Engineer: The target is a YbjN domain-containing protein: MNRKKLENIESLLQELSVELHGQYTEYSDDTVILTVPVDKDETEFQSVKGYVVDKEPGKQVVILTGTVCTLHDHPSVDYLDLLKRNYQMVYCKLTITDEDYLEVEAATYYNYATADEVEAMIKEVATRTYELKKEFK

The starting nanobody, numbered sequentially along its chain, is: QVQLVESGGGLVRTGGSLRLSCAASGSIDGIHLAKWYRQAPGLQREWIATIFKNGFTKYASSVEGRFTGSRENEETVYLYLNNLEPEDTAVYYCEVEFLIGDEEYWGQGTQVTVSS

The two are predicted to dock like this:
Amino acid sequence: MNRKKLENIESLLQELSVELHGQYTEYSDDTVILTVPVDKDETEFQSVKGYVVDKEPGKQVVILTGTVCTLHDHPSVDYLDLLKRNYQMVYCKLTITDEDYLEVEAATYYNYATADEVEAMIKEVATRTYELKKEFK
Amino acid sequence: QVQLVESGGGLVRTGGSLRLSCAASGSIDGIHLAKWYRQAPGLQREWIATIFKNGFTKYASSVEGRFTGSRENEETVYLYLNNLEPEDTAVYYCEVEFLIGDEEYWGQGTQVTVSS
Repeated sequence: MNRKKLENIESLLQELSVELHGQYTEYSDDTVILTVPVDKDETEFQSVKGYVVDKEPGKQVVILTGTVCTLHDHPSVDYLDLLKRNYQMVYCKLTITDEDYLEVEAATYYNYATADEVEAMIKEVATRTYELKKEFK
Repeated sequence: QVQLVESGGGLVRTGGSLRLSCAASGSIDGIHLAKWYRQAPGLQREWIATIFKNGFTKYASSVEGRFTGSRENEETVYLYLNNLEPEDTAVYYCEVEFLIGDEEYWGQGTQVTVSS
């Protein structure tokens, strides 16, 4: 059940949201939301969705995403430029969903990641999503 | 279609109080995040408060202790302005975000004028 998949990771994500001066919210049975500051003065915040999938037997992947925009509103977007931006990212990749949303995604095997790495993933997803949302407005 | 209505501004004397309201309609899942800003003539827009889904509110230091954010329900948030000073005179704006659609909406602003 998806609820059991989240149980251990929920505690980590909740602790990290506090350490980042953000807020943790349950969105559904299998998805949580982290809303964290993206500026030094902590006046701007970005929501990051978190969930878990089974990638291999006994190995769970934590996935953190931020939604930038629907590409339906941006018919002239330069996809080559978007691909080139992935070169500059540490944990993140730009992805396009089957519903044509541009997203920032980071993922890692939960068993292998440290709390510091997951924290860095949250920060990069939040920062990159926030910056891209402003650009694509 | 989402519609955002700001209200509650007006003219008050120094030391007075106002309640600003920001109501969103037409959304599927209600307000996820609400932010209050203000802008006085000739100045940069200033963030004042962020009201989170769980009701927690973070404030700018310039208004902490005097202003209080709250949620009435999933579609309406308030900003209570207490002990107002002339320096609080500004147009106050509400920006809301909805989780589904992940879009931001702004109102047209509501004028607050504090006289001595």

Analyst: All structures and binding changes here are computational predictions, not measurements.

Engineer: What does Phe52→Lys + Glu97→Asp do to the nanobody?

Analyst: Predicted affinity falls, and the mutant cannot be placed reliably. In the parent sequence, CDR2's Phe52 rests against target Gln23, Thr35 and Phe45, while CDR3's Glu97 has no stable partner. Replacing that ring with a charge plausibly hurts, though neither edit is isolated.

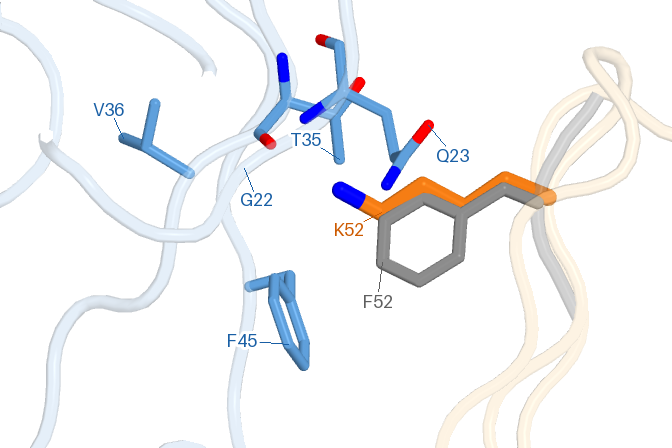
Phe52→Lys overlaid on the earlier pose near target Gln23, Thr35 and Phe45, with the old side chain gray, the new orange and target residues blue. The close-ups each come from a single predicted structure, whose polar contacts are dashed; the text counts only contacts that most of the models share.

Engineer: What about His32→Asn + Glu103→Leu?

Analyst: The modelled interface improves greatly, making this the parent sequence. In CDR1, Asn32 keeps histidine's hydrogen bond to target Ser47 but gives up packing against Ile33. In CDR3, Leu103 grazes target Lys133, where glutamate had no steady contact. Binder Glu97 gains a salt bridge to that lysine, and binder Lys53 and Asn54 reach target Tyr27 and Thr25, so the benefit may be indirect.

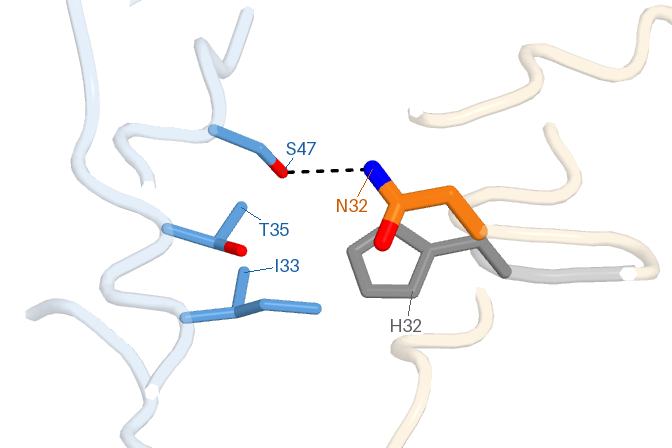
His32→Asn beside target Ile33, Thr35 and Ser47.

Engineer: And Leu33→Met + Lys53→His + Lys58→Leu?

Analyst: Predicted affinity rises, and all three carry forward. Flexible Met33 keeps target Thr35 and adds Phe45. Leu58 also lies against that ring but forfeits lysine's bonds to target Glu42, while His53 retains only target Thr25. Binder Asn32 switches to target Thr35, and binder Glu97 takes over Ser47. Nonpolar packing around Phe45 may outweigh the losses.

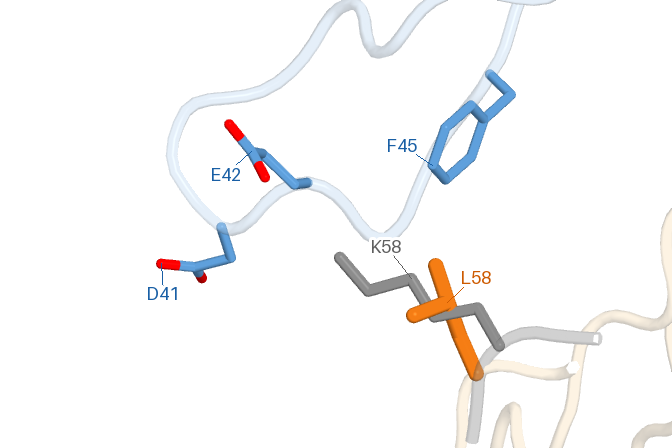
Lys58→Leu beside target Asp41, Glu42 and Phe45.

Engineer: How does Phe52→Tyr + Asn54→Tyr fare?

Analyst: Predicted binding is sharply reduced, with no trustworthy pose. An added hydroxyl may not fit where binder Phe52 sits, and a bulky ring at 54 may break asparagine's hydrogen bond to target Gln23. Either could be responsible.

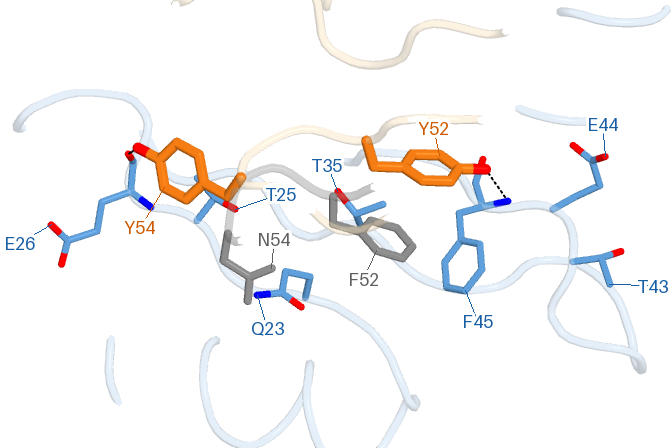
Phe52→Tyr + Asn54→Tyr near target Gln23, Thr25, Thr35 and Phe45.

Engineer: What happens with Gly101→Asp + Asp102→Gly?

Analyst: Predicted binding is improved, and this mutant becomes the parent sequence. The old Asp102 contacts with target Thr67 give way to a backbone hydrogen bond from Asp101 and packing from binder Leu103. Gly102 keeps the backbone bond to target Lys133, and binder Ile100 trades packing on target Tyr27 for a backbone bond to Lys49. Moving the glycine perhaps lets CDR3 settle more comfortably.

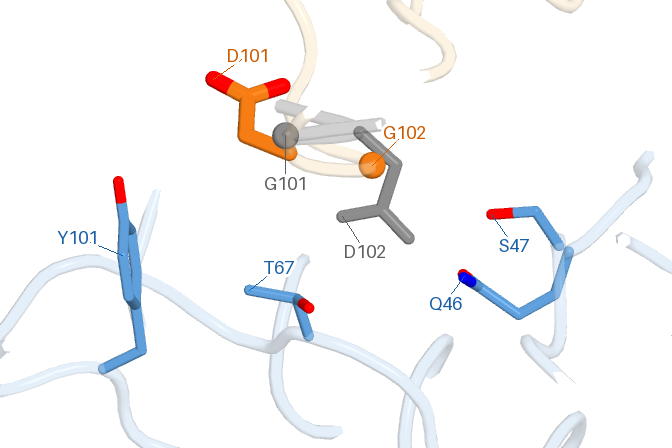
Gly101→Asp + Asp102→Gly near target Ser47, Thr67 and Tyr101.

Engineer: And Asp29→Ala + Asn54→Phe + Ile100→Leu?

Analyst: The modelled interface deteriorates. In CDR1, Ala29 loses aspartate's hydrogen bond and packing with target Tyr27. Phe54 drops the bond to target Gln23 and only brushes Tyr24 and Thr25. Leu100 preserves its backbone bond, so the two lost polar groups are the likelier cause.

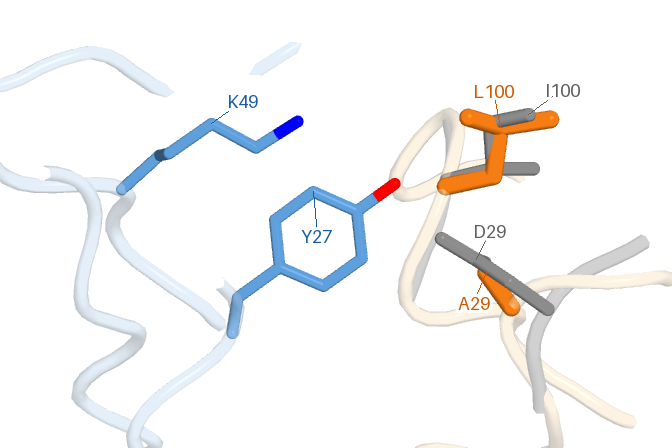
Asp29→Ala + Ile100→Leu near target Tyr27 and Lys49.

Engineer: What about His53→Ser + Gly102→Tyr + Glu104→Gln?

Analyst: Predicted affinity falls. Ser53 swaps packing on target Thr25 for a hydrogen bond, and Tyr102 adds packing on target Ile33 and Lys49. However, neutral Gln104 only hydrogen-bonds to target Lys133, which loses its salt bridges to binder positions 97 and 104. Lost charge pairing or glycine flexibility may cost more than the new contacts provide.

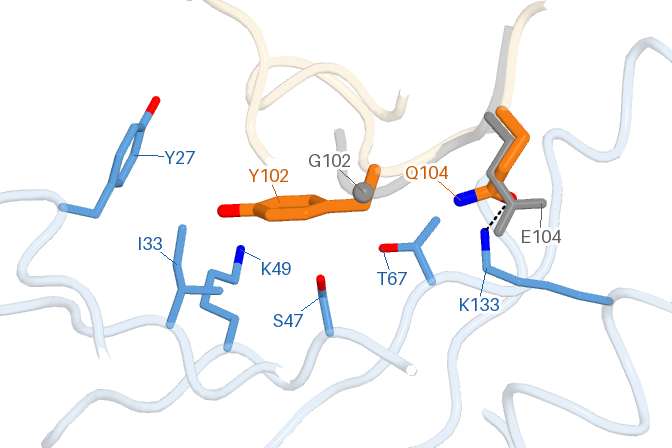
Gly102→Tyr + Glu104→Gln near target Ile33, Lys49 and Lys133.

Engineer: How does Asp29→Ile + Glu104→Tyr compare?

Analyst: Predicted binding is reduced. Ile29 lets go of target Tyr27, and Tyr104 merely skims target Phe45 and Lys133, losing the salt bridge. These sites seem to prefer carboxylates to hydrophobic bulk.

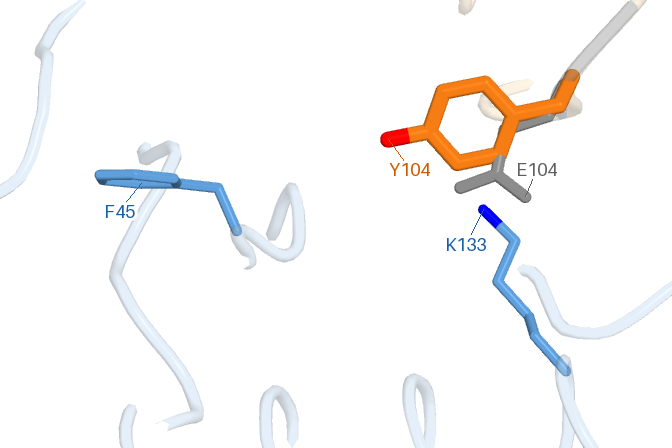
Glu104→Tyr beside target Phe45 and Lys133.

Engineer: What comes of Asn32→Glu + Leu99→Trp?

Analyst: The modelled interface deteriorates badly. Glu32 keeps the bond to target Thr35 and adds Ser47, while Trp99 keeps target Tyr27 and Ile33 and adds Thr25. These contacts don't explain the loss, although crowding or a partly buried charge might.

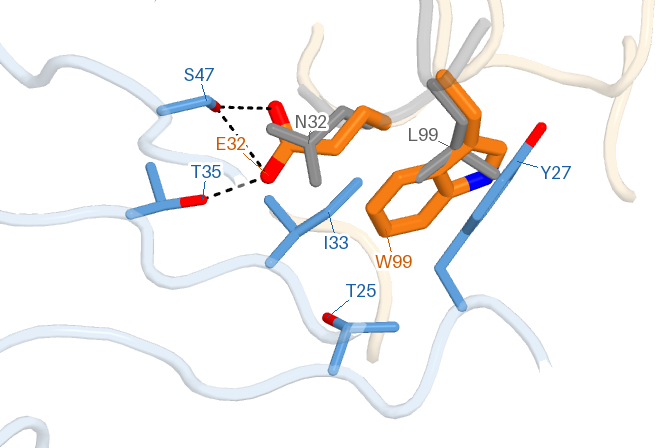
Asn32→Glu + Leu99→Trp near target Thr25, Tyr27, Ile33, Thr35 and Ser47.

Engineer: And Glu97→Asn + Phe98→Met + Glu104→Asp?

Analyst: Predicted binding is essentially unchanged, so the parent sequence stays. Asn97 still bonds to target Ser47 but loses the salt bridge to Lys133, while Asp104 maintains its own. Neither side chain at 98 has a steady partner. One acid beside that lysine may suffice.

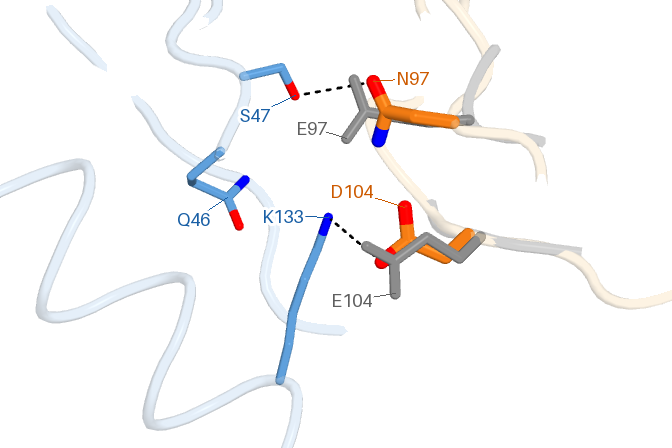
Glu97→Asn + Glu104→Asp near target Gln46, Ser47 and Lys133.

Engineer: What does Phe56→Asp + Thr57→Val do?

Analyst: Predicted affinity holds about level, and neither edit is kept. Before and after, binder position 56 only grazes target Gln23 and 57 has no lasting contact, which probably explains this tolerance in CDR2.

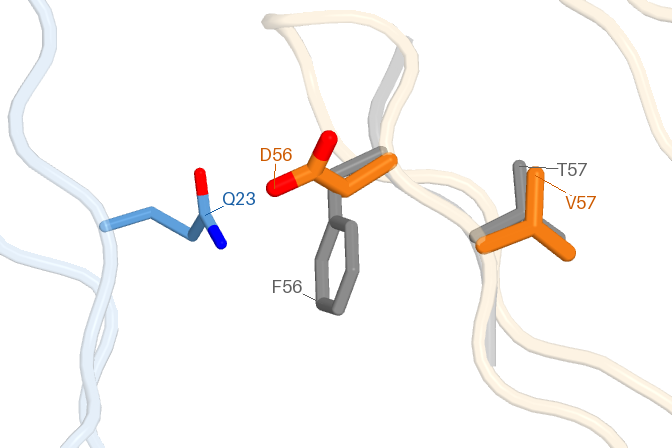
Phe56→Asp + Thr57→Val near target Gln23.

Engineer: How about Asn32→Asp + Leu58→Ile?

Analyst: Here predicted affinity falls. Asp32 bonds to target Ser47 instead of Thr35, while Ile58 still meets target Phe45. The pose shifts, and CDR3 loses contacts with target Ser47, Lys49 and Thr67. Even at similar size, a new charge or different branching can apparently disturb another loop.

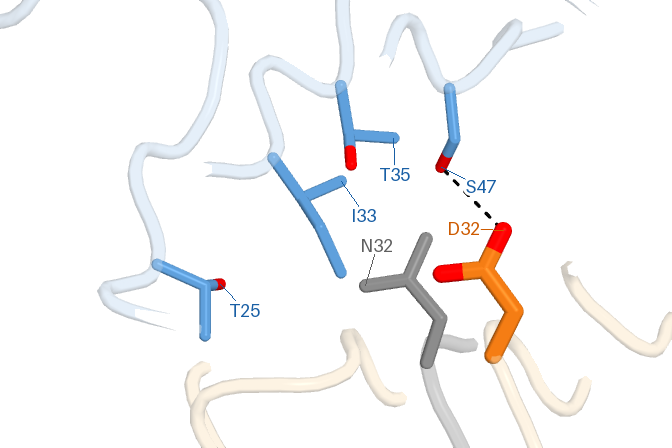
Asn32→Asp beside target Ile33, Thr35 and Ser47.

Engineer: And Leu58→Ala + Glu104→Asp?

Analyst: The modelled interface deteriorates. Ala58 no longer reaches target Phe45, whereas Asp104 keeps the salt bridge to target Lys133. Because Asp104 is tolerated in an earlier mutant, the missing leucine packing is the likelier explanation.

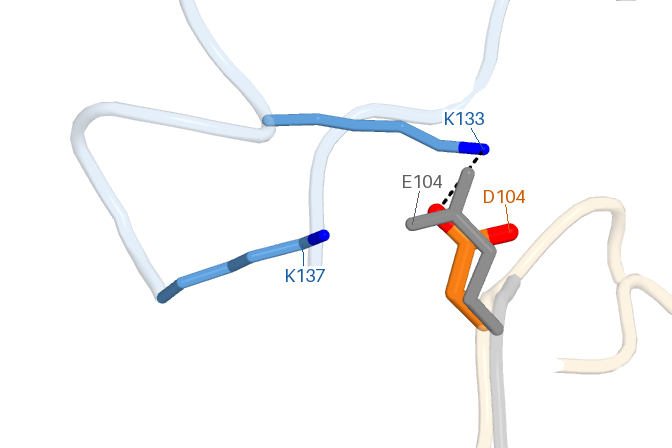
Glu104→Asp beside target Lys133 and Lys137.

Engineer: What happens with Phe56→Asp + Glu97→Asn + Glu104→Asp?

Analyst: The modelled interface is about as good, and the parent sequence stands. Asp56 stays peripheral, Asn97 holds target Ser47 without glutamate's salt bridge, and Asp104 pairs with target Lys133. Again, the charge at binder position 97 looks dispensable.

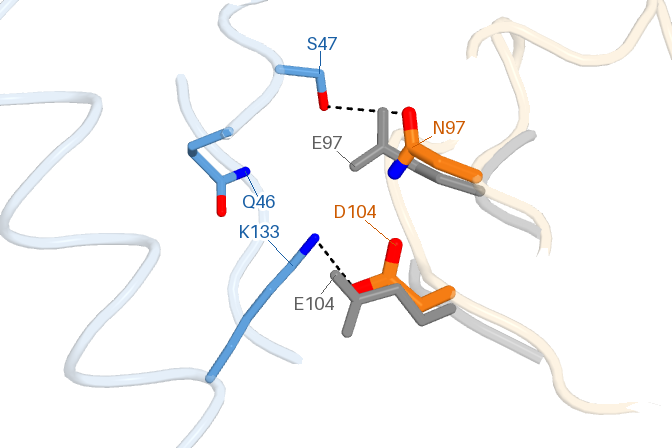
Glu97→Asn + Glu104→Asp beside target Gln46, Ser47 and Lys133.

Engineer: What about Gly30→Pro + Glu104→Asp?

Analyst: Predicted binding hardly moves, so neither edit carries forward. Binder position 30 has no stable contact either way, and Asp104 keeps both packing and charge pairing with target Lys133. Binder Asp29 loses target Tyr27, but binder Ile100 picks up that ring, possibly compensating.

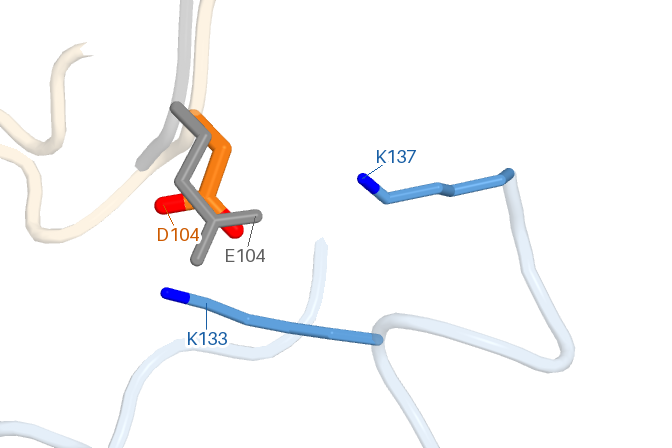
Glu104→Asp near target Lys133 and Lys137.

Engineer: Which design comes out best overall?

Analyst: It carries His32→Asn + Leu33→Met + Lys53→His + Lys58→Leu + Gly101→Asp + Asp102→Gly + Glu103→Leu. Its interface is confidently modelled, and predicted binding is greatly improved over the start. Its sequence is: QVQLVESGGGLVRTGGSLRLSCAASGSIDGINMAKWYRQAPGLQREWIATIFHNGFTLYASSVEGRFTGSRENEETVYLYLNNLEPEDTAVYYCEVEFLIDGLEYWGQGTQVTVSS

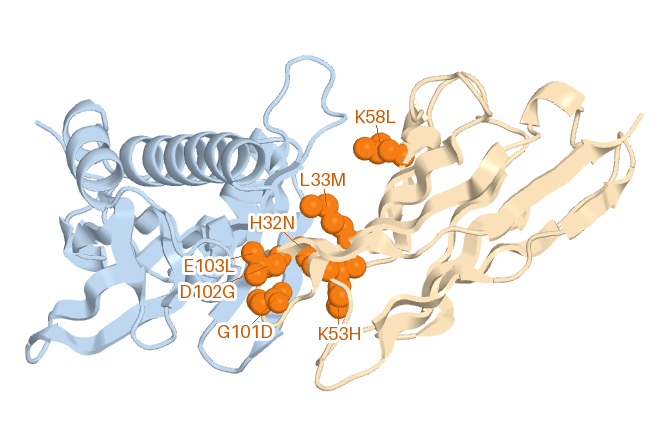
The whole final complex, with the target pale blue, the binder pale orange and side chains that differ from the start as orange spheres.

Engineer: What does this target want from a binder?

Analyst: The predictions favor nonpolar cover for target Phe45, supplied by binder Met33, Phe52 and Leu58, with binder Leu99 against target Tyr27 and Ile33. Nearby they favor small neutral amides at binder positions 32 and 54, bonding to target Thr35 and Gln23, and aspartate at 29 beside target Tyr27.

In CDR3, they favor Asp101, Gly102 and Leu103, in a loop that makes backbone bonds to target Lys49, Thr67 and Lys133. Binder position 104 accepts either acid opposite that last lysine, and 97 accepts glutamate or asparagine for target Ser47. Binder Lys35 and Trp47 meet target Glu44 and Thr43, though no edit tests them.

The changes to avoid appear to be lysine or tyrosine at binder position 52, rings at 54, acids at 32, alanine at 58, tryptophan at 99 and an uncharged residue at 104. Every mutant combines edits, so these single-position preferences remain inferences.